Designing a minibinder for an IPExxxVDY family protein

A tryptophan lies on a sheet of strands in the target, an IPExxxVDY family protein from Flavobacteriaceae, with other aromatic and aliphatic side chains around it. A helical binder of 63 residues covers this patch. All structures and outcomes here are model predictions, so experiments might show different effects on binding.

Target sequence, possibly one domain of the protein: MLFIDSIPYKLGSTFEAISIDLQLVKHFTENLSLYRSYRSSEIYLFGKMFESVCYLWFHNNTLDIVDYVFHKSHYVFIKDSINEELPLEYNLRQDPNINEVRPYTYFNKTAISLVELKREYFKLQVSSIPSMPLIKTD

Starting binder: NNVSPDMQRHLNRQAVPYLRRTLPYLRREVARLARSRSRRDRAAIARMKREIRGILAALRRAQ

Co-folded model of the target and the binder:
């Protein structure tokens, strides 16, 4: 998927390889930590520049999850653009049989989901963990 | 940092399923290595058991 290659933080990277622009948000355990990127609050995806806040989840010193928070006005464009890069059978969708409330797919060792947030935002979540699409937690 | 209270609650809640899913993984690995006499494997078990304790403590705080 081309858009994954545009993300400046590569899943599987060590913390030391990418730590220069990161601010600690929280250590949940000795081995699970959450950081916010200090990199510009912009990301270039799908031929456009977006304002976005980026969160990084490290487990055992390894980047497992990248979250990008966007204003809801970008939701349809981002969802459609992701689906254009995916095979049809892997398009983002909600599965009504799993009690999951967010579009999700797992393709090419990468889990991708769109998660609604409060206050008119959503996040794009990219993860190396195939079971990371969460049962509704809000 | 500039993490809003709503975002902080969301991120804290997201950590719970992550931790819960990691726990059985660690337990299976400890069990798999339980009979090894290797110093490397014993050290790995000790690290995993410490992580299990840390996860359980974090889950209790989240309740």
């Amino acid at each position: 998927m081309l858009f994954i290659d545009s993300i400046p933080y590569k899943l599987g990277s060590t913390f030391e390889a990418i730590s220069i622009d990161l601010q600690l948000v929280k250590h949940f355990t000795e081995n699970l930590s959450l950081y916010r990127s200090y990199r510009s609050s912009e990301i270039y995806l799908f031929g456009k520049m977006f304002e976005s806040v980026c969160y990084l989840w490290f487990h055992n010193n390894t980047l497992d999850i990248v979250d990008y928070v966007f204003h809801k006005s970008h939701y349809v464009f981002i969802k459609d653009s992701i689906n254009e890069e995916l095979p049809l059978e892997y398009n983002l969708r909600q599965d009504p049989n799993i009690n999951e409330v967010r579009p999700y797919t797992y393709f090419n060792k990468t889990a991708i989901s769109l998660v609604e947030l409060k206050r008119e935002y959503f996040k794009l979540q990219v993860s190396s963990i195939p079971s990371m699409p969460l049962i509704k937690t809000d | 940092n500039n993490v809003s209270p709503d975002m902080q609650r969301h991120l804290n809640r997201q950590a719970v399923p992550y931790l819960r899913r990691t726990l059985p993984y660690l337990r299976r690995e400890v069990a798999r290595l339980a009979r090894s006499r290797s110093r490397r494997d014993r050290a790995a078990i000790a690290r995993m058991k410490r992580e299990i304790r840390g996860i359980l403590a974090a889950l209790r705080r989240a309740q």

That tryptophan is W57. The binder's first helix meets it with L11, Q14, A15 and Y18, while its second helix reaches the target loop holding E30 and N31. Each round makes one or two swaps in the incumbent, the best binder so far.

1. What does N1R do at the binder's N-terminal tip? It scores above the starting design and becomes the incumbent. The asparagine only grazes target Q23, whereas the arginine makes a backbone hydrogen bond to target R36, which binder N2 gives up. Since the bond merely moves along the chain, the contacts leave the gain unexplained.

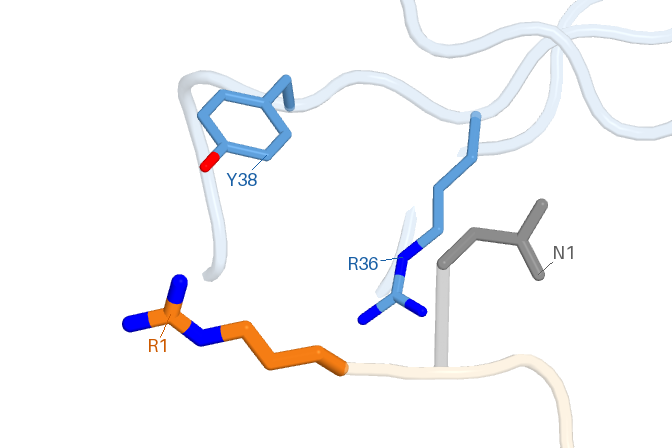
N1R beside target R36 and Y38, with the old binder laid onto the new pose, the old side chain gray, the new one orange and target residues blue. The close-ups each come from a single predicted structure, whose polar contacts are dashed; the discussion ignores those that don't recur across predictions.

2. How does R35D, a charge reversal in a binder loop, fare? It scores level with the incumbent and is not kept. Neither side chain holds a steady contact with the target, which probably explains the indifference, although binder Y18 stops packing against target D64.

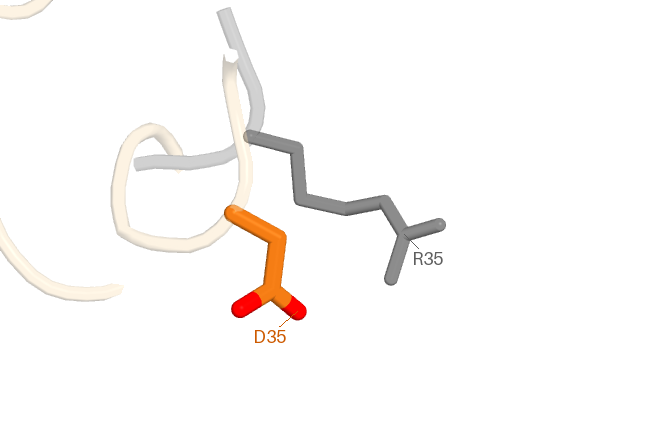
R35D, with no target residue near enough to draw.

3. What comes of pairing R1K at the tip with Q8M in the first helix? The pair scores above the incumbent, and both swaps are carried forward. The lysine loses the backbone bond to target R36, only brushing it and Q23. The glutamine had no lasting contact, but methionine lies against target V25 and K26. Its flexible, nonpolar chain is a plausible source of the gain, though neither swap is tested alone.

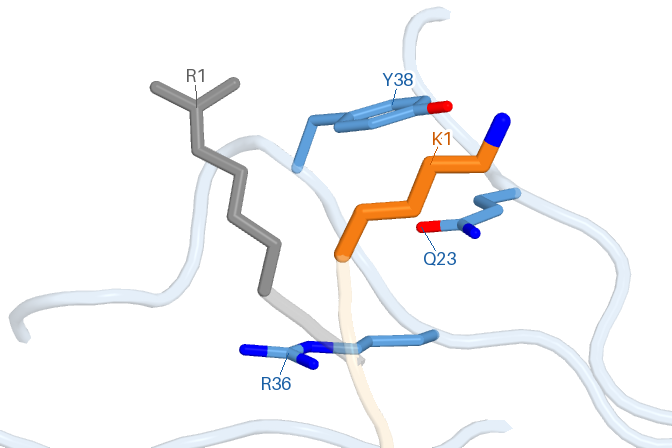
R1K near target Q23, R36 and Y38.

4. And P17A, within the first helix? This scores far above the incumbent and takes its place. Proline touched target P133 and I135, and alanine keeps only P133. Elsewhere, binder Q14 gains target I135 and binder L19 gains target T29, while binder Y18 loses packing with target W57 and D64, and binder R61 loses a hydrogen bond to the backbone of target F28. Proline cannot donate a helical hydrogen bond, so alanine may let the helix settle more favorably.

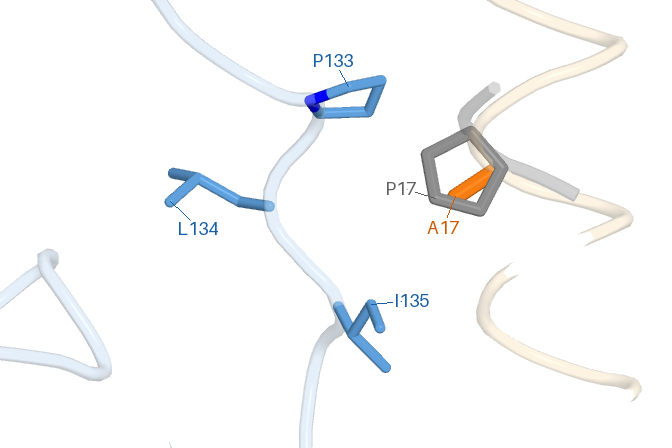
P17A beside target P133, L134 and I135.

5. What happens with E51N in the second helix? The design scores below the incumbent and is dropped. Glutamate rests against target N31 and hydrogen bonds to target H59. The shorter, neutral asparagine keeps N31 but loses H59, which bonds to binder Y18 instead. The glutamate's reach or charge may matter here.

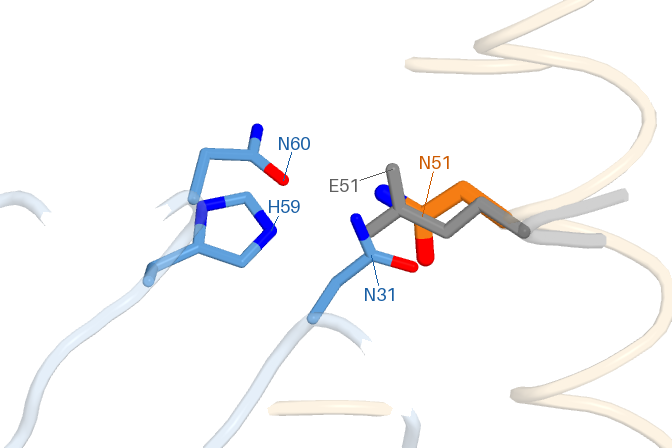
E51N with target N31, H59 and N60.

6. How do K1N at the tip and A15V in the first helix fare together? They score far below the incumbent, which stays. In the incumbent, K1 has a backbone bond to target R36, and asparagine loses it. Valine touches target F28 and W57 just as alanine does, but binder M8 comes away from target V25 and K26, and binder N12 loses its hydrogen bond to K26. The branched valine may push the helix outward, although the two swaps' effects cannot be separated.

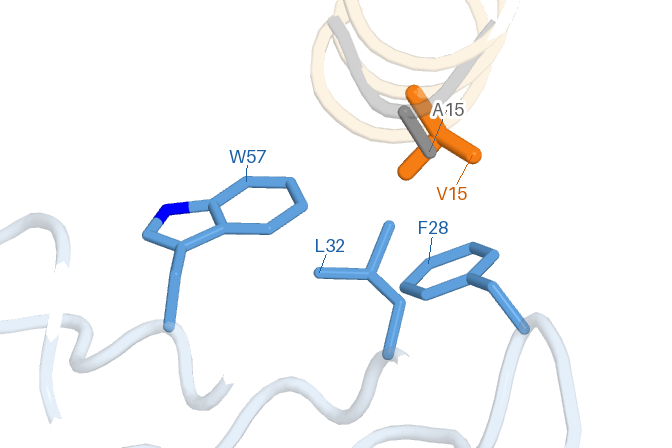
A15V against target F28, L32 and W57.

7. What about A15K by itself? It scores below the incumbent and is discarded. Lysine still meets target F28 and W57, yet binder M8 and N12 again lose hold of target K26. With only one swap involved, this suggests that the space against these aromatic rings suits a methyl group better than a long, charged chain.

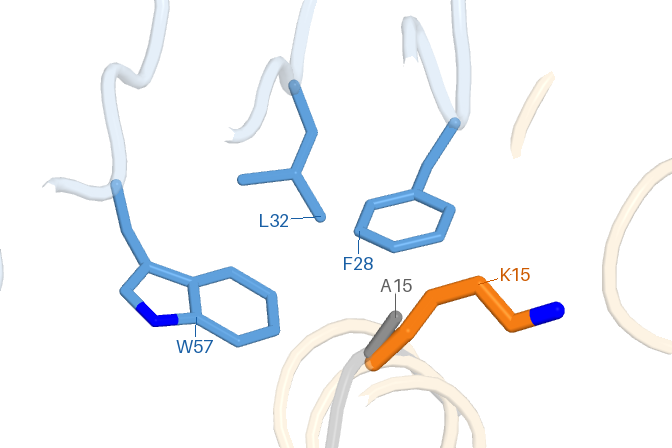
A15K against target F28, L32 and W57.

8. Does K1D, reversing the charge at the tip, make a difference? The score is about the same, so lysine stays. The backbone bond to target R36 fades to a glancing touch, and binder Q14 slips off target I135. Neither contact, nor a positive charge at the tip, seems essential.

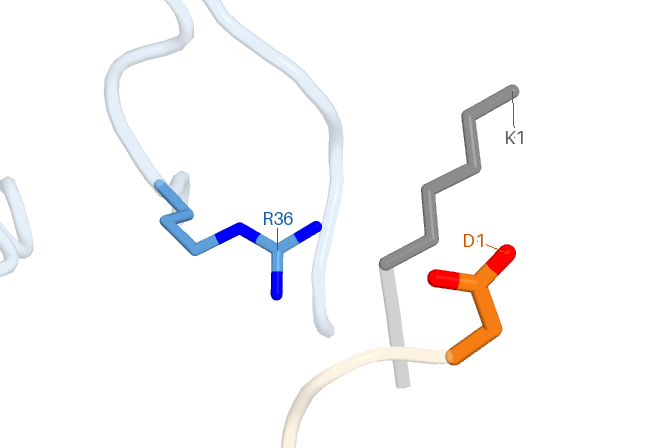
K1D near target R36, with the old binder laid onto the new pose.

9. Where does E51R leave the design? Far below the incumbent, and it is set aside. Like glutamate, arginine contacts target N31 and hydrogen bonds to target H59. Binder Y18 also gains a bond to H59, and binder R61 one to the backbone of target F28. The contacts therefore do not explain the fall. Taken with E51N, it suggests a preference for negative charge.

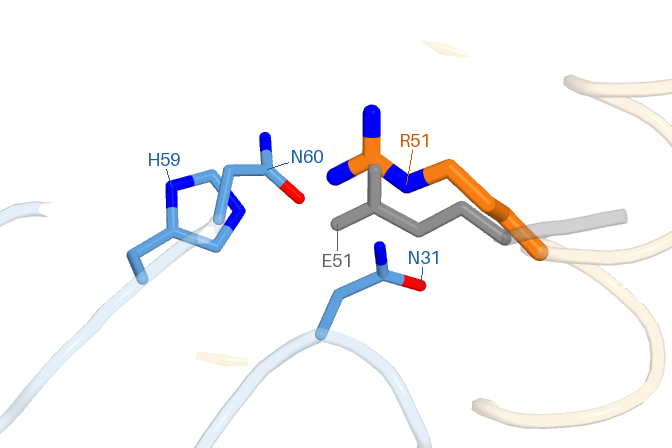
E51R with target N31, H59 and N60.

10. What follows from R13F and R21A, both in the first helix? Together they score even with the incumbent, and neither is kept. Phenylalanine retains the contact of R13 with target I135 and adds D138. Alanine barely reaches target M132, giving up the packing of R21 on target I129 and P133 and its hydrogen bonds to the backbone of P130 and S131. Either those contacts are worth little or the swaps offset each other.

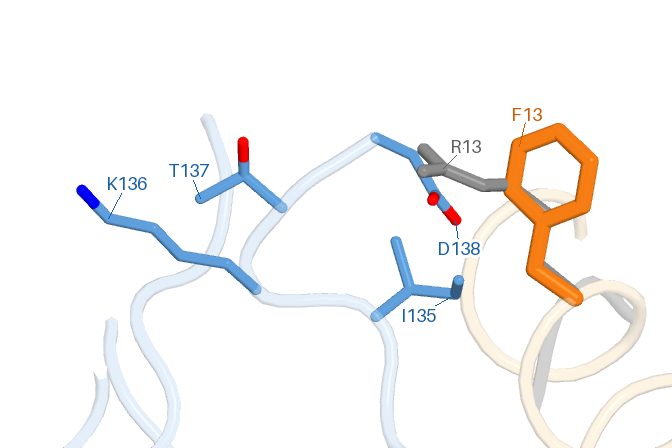
R13F beside target I135, K136, T137 and D138.

11. How does the first helix take A15I with R21L? The result scores far below the incumbent and is not pursued. Isoleucine adds target L32 to F28 and W57. Leucine trades the arginine's contacts for packing on target S131, M132 and I135. Once more, binder M8 leaves target V25 and K26, and binder N12 loses K26. This recurring pattern points to crowding at binder position 15, though R21L may contribute.

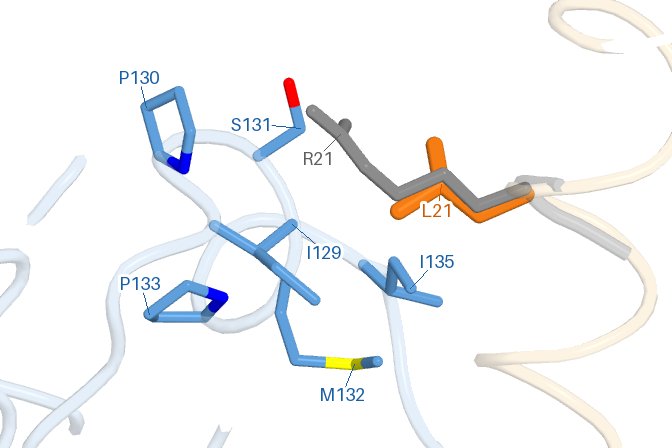
R21L along target I129, P130, S131, M132, P133 and I135.

12. What is the effect of N12E in the first helix? Its score is little changed, and asparagine remains. The hydrogen bond to target K26 becomes a salt bridge, and glutamate also leans on target F28. An exposed charge pair competes with water, which may be why it offers no clear advantage.

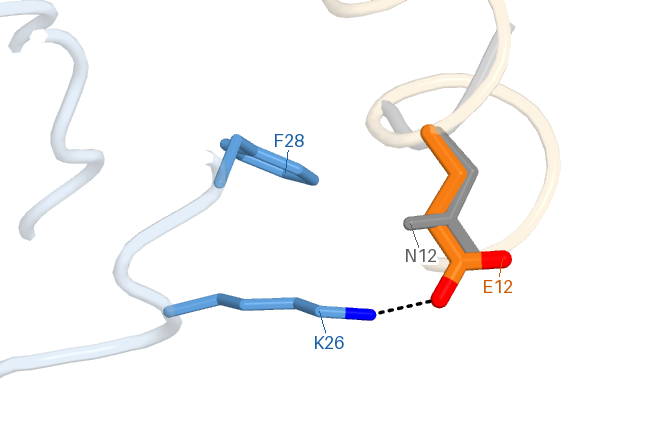
N12E with target K26 and F28.

13. How about L19K, farther along that helix? It scores far below the incumbent, so leucine is retained. Leucine nestles against target T29 and L32, whereas lysine only skims them and F28. The likely cost is lost nonpolar packing, with a charge placed where it has no evident partner.

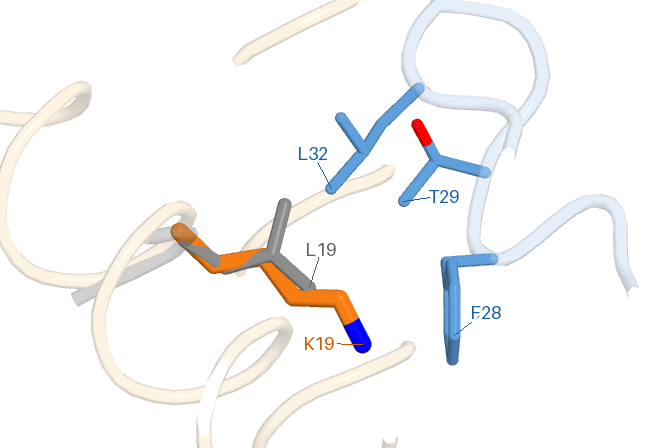
L19K near target F28, T29 and L32.

14. What does R13N do on its own? It scores on a par with the incumbent and is not adopted. Arginine lies against target I135, while the shorter asparagine finds no stable contact. This part of the interface appears dispensable.

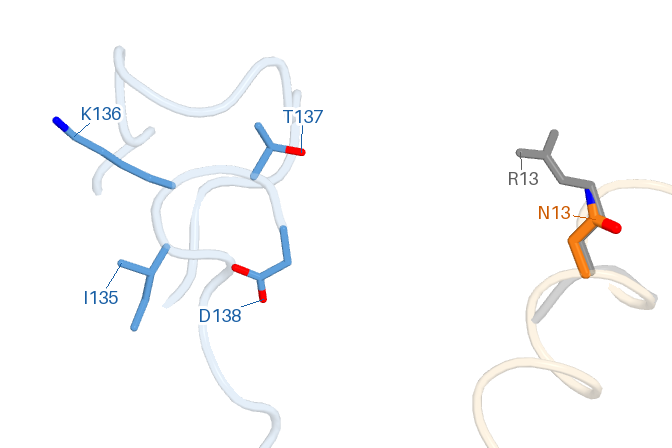
R13N near target I135, K136, T137 and D138.

15. Does R61V, late in the second helix, change anything? The score hardly moves, and the incumbent stands. Arginine only brushes target F28, and valine keeps no regular contact, so there is probably little to lose.

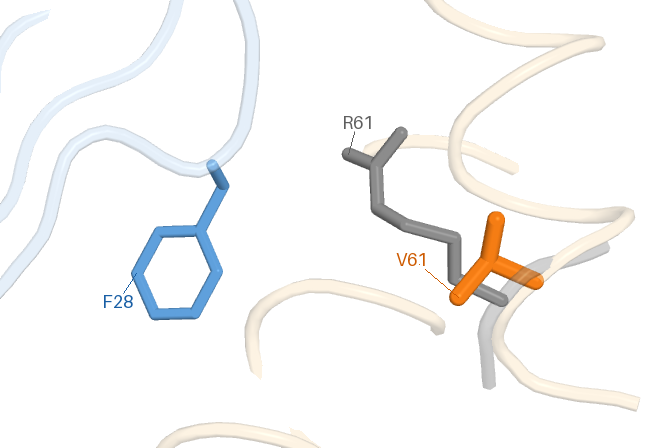
R61V near target F28.

16. What happens when D6Q removes a charge early in the first helix? The design roughly ties the incumbent, which is kept. Aspartate forms a salt bridge with target R119. Glutamine hydrogen bonds to it instead and packs against it and target K118, apparently an even exchange. Binder R21 also loses its bond to the backbone of target S131.

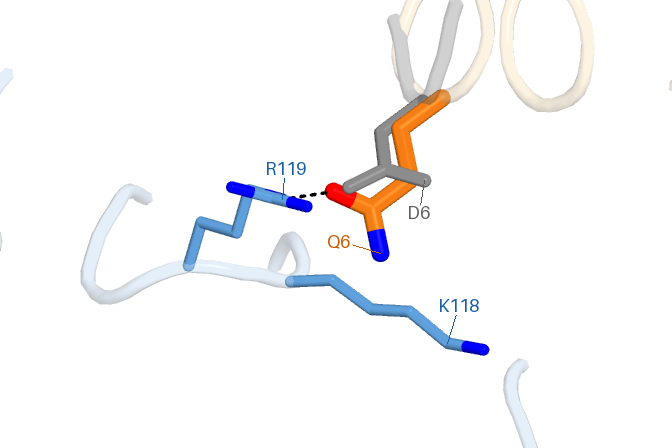
D6Q with target K118 and R119.

17. What of V3A in the N-terminal loop with R21Y in the first helix? They score about the same as the incumbent and are left out. Alanine loses the valine's packing on target V25 and just grazes Y55. Tyrosine keeps target I129 and P133 and packs on S131, but lacks the arginine's hydrogen bonds to the target backbone. Those bonds again look optional, though the paired swaps could mask each other.

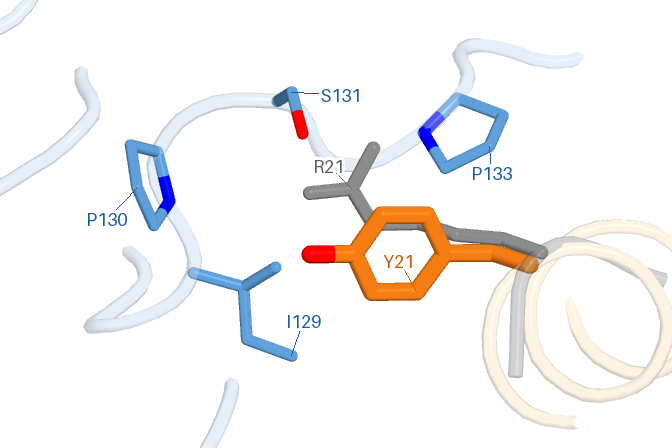
R21Y against target I129, P130, S131 and P133.

The best design overall is the incumbent from round 4. It differs from the start by N1K, Q8M and P17A, scores far above it, and has a confidently predicted interface.

Final binder: KNVSPDMMRHLNRQAVAYLRRTLPYLRREVARLARSRSRRDRAAIARMKREIRGILAALRRAQ

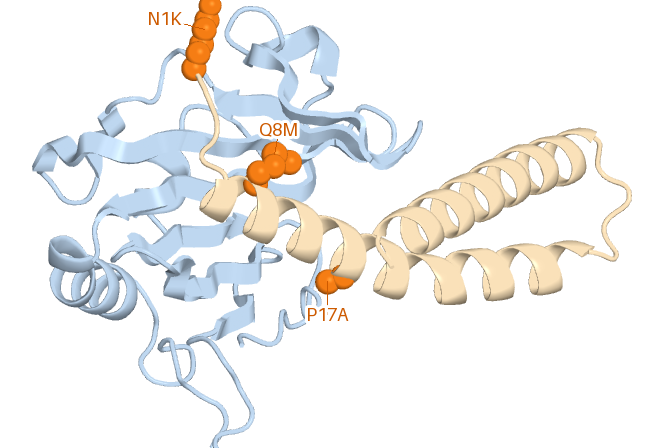
The final complex, with the target pale blue, the binder pale orange and the side chains that differ from the start as orange spheres.

For this target, the predictions favor a helix laid across the nonpolar patch around W57. Binder M7 and L11 cover target Y55, V69, L34 and W57, and binder Y18 covers target L32, H59, I65 and I129 while bonding to D64. Binder H10 bonds to target K123, and binder Q14 to target D67, K123 and Q125. These positions are never swapped, so their importance is inferred from contacts alone.

Among the binder positions tested, the predictions favor a small alanine at 15 against target F28 and W57, alanine over proline at 17, a nonpolar leucine at 19 against target T29 and L32, and glutamate at 51 by target H59. Methionine at 8 is favored more tentatively. Binder positions 6, 12, 13, 35 and 61 tolerate the swaps tried, as 3 and 21 may, and 1 accepts lysine or aspartate. The choices to avoid are bulk at 15, proline at 17, lysine at 19, and asparagine or arginine at 51.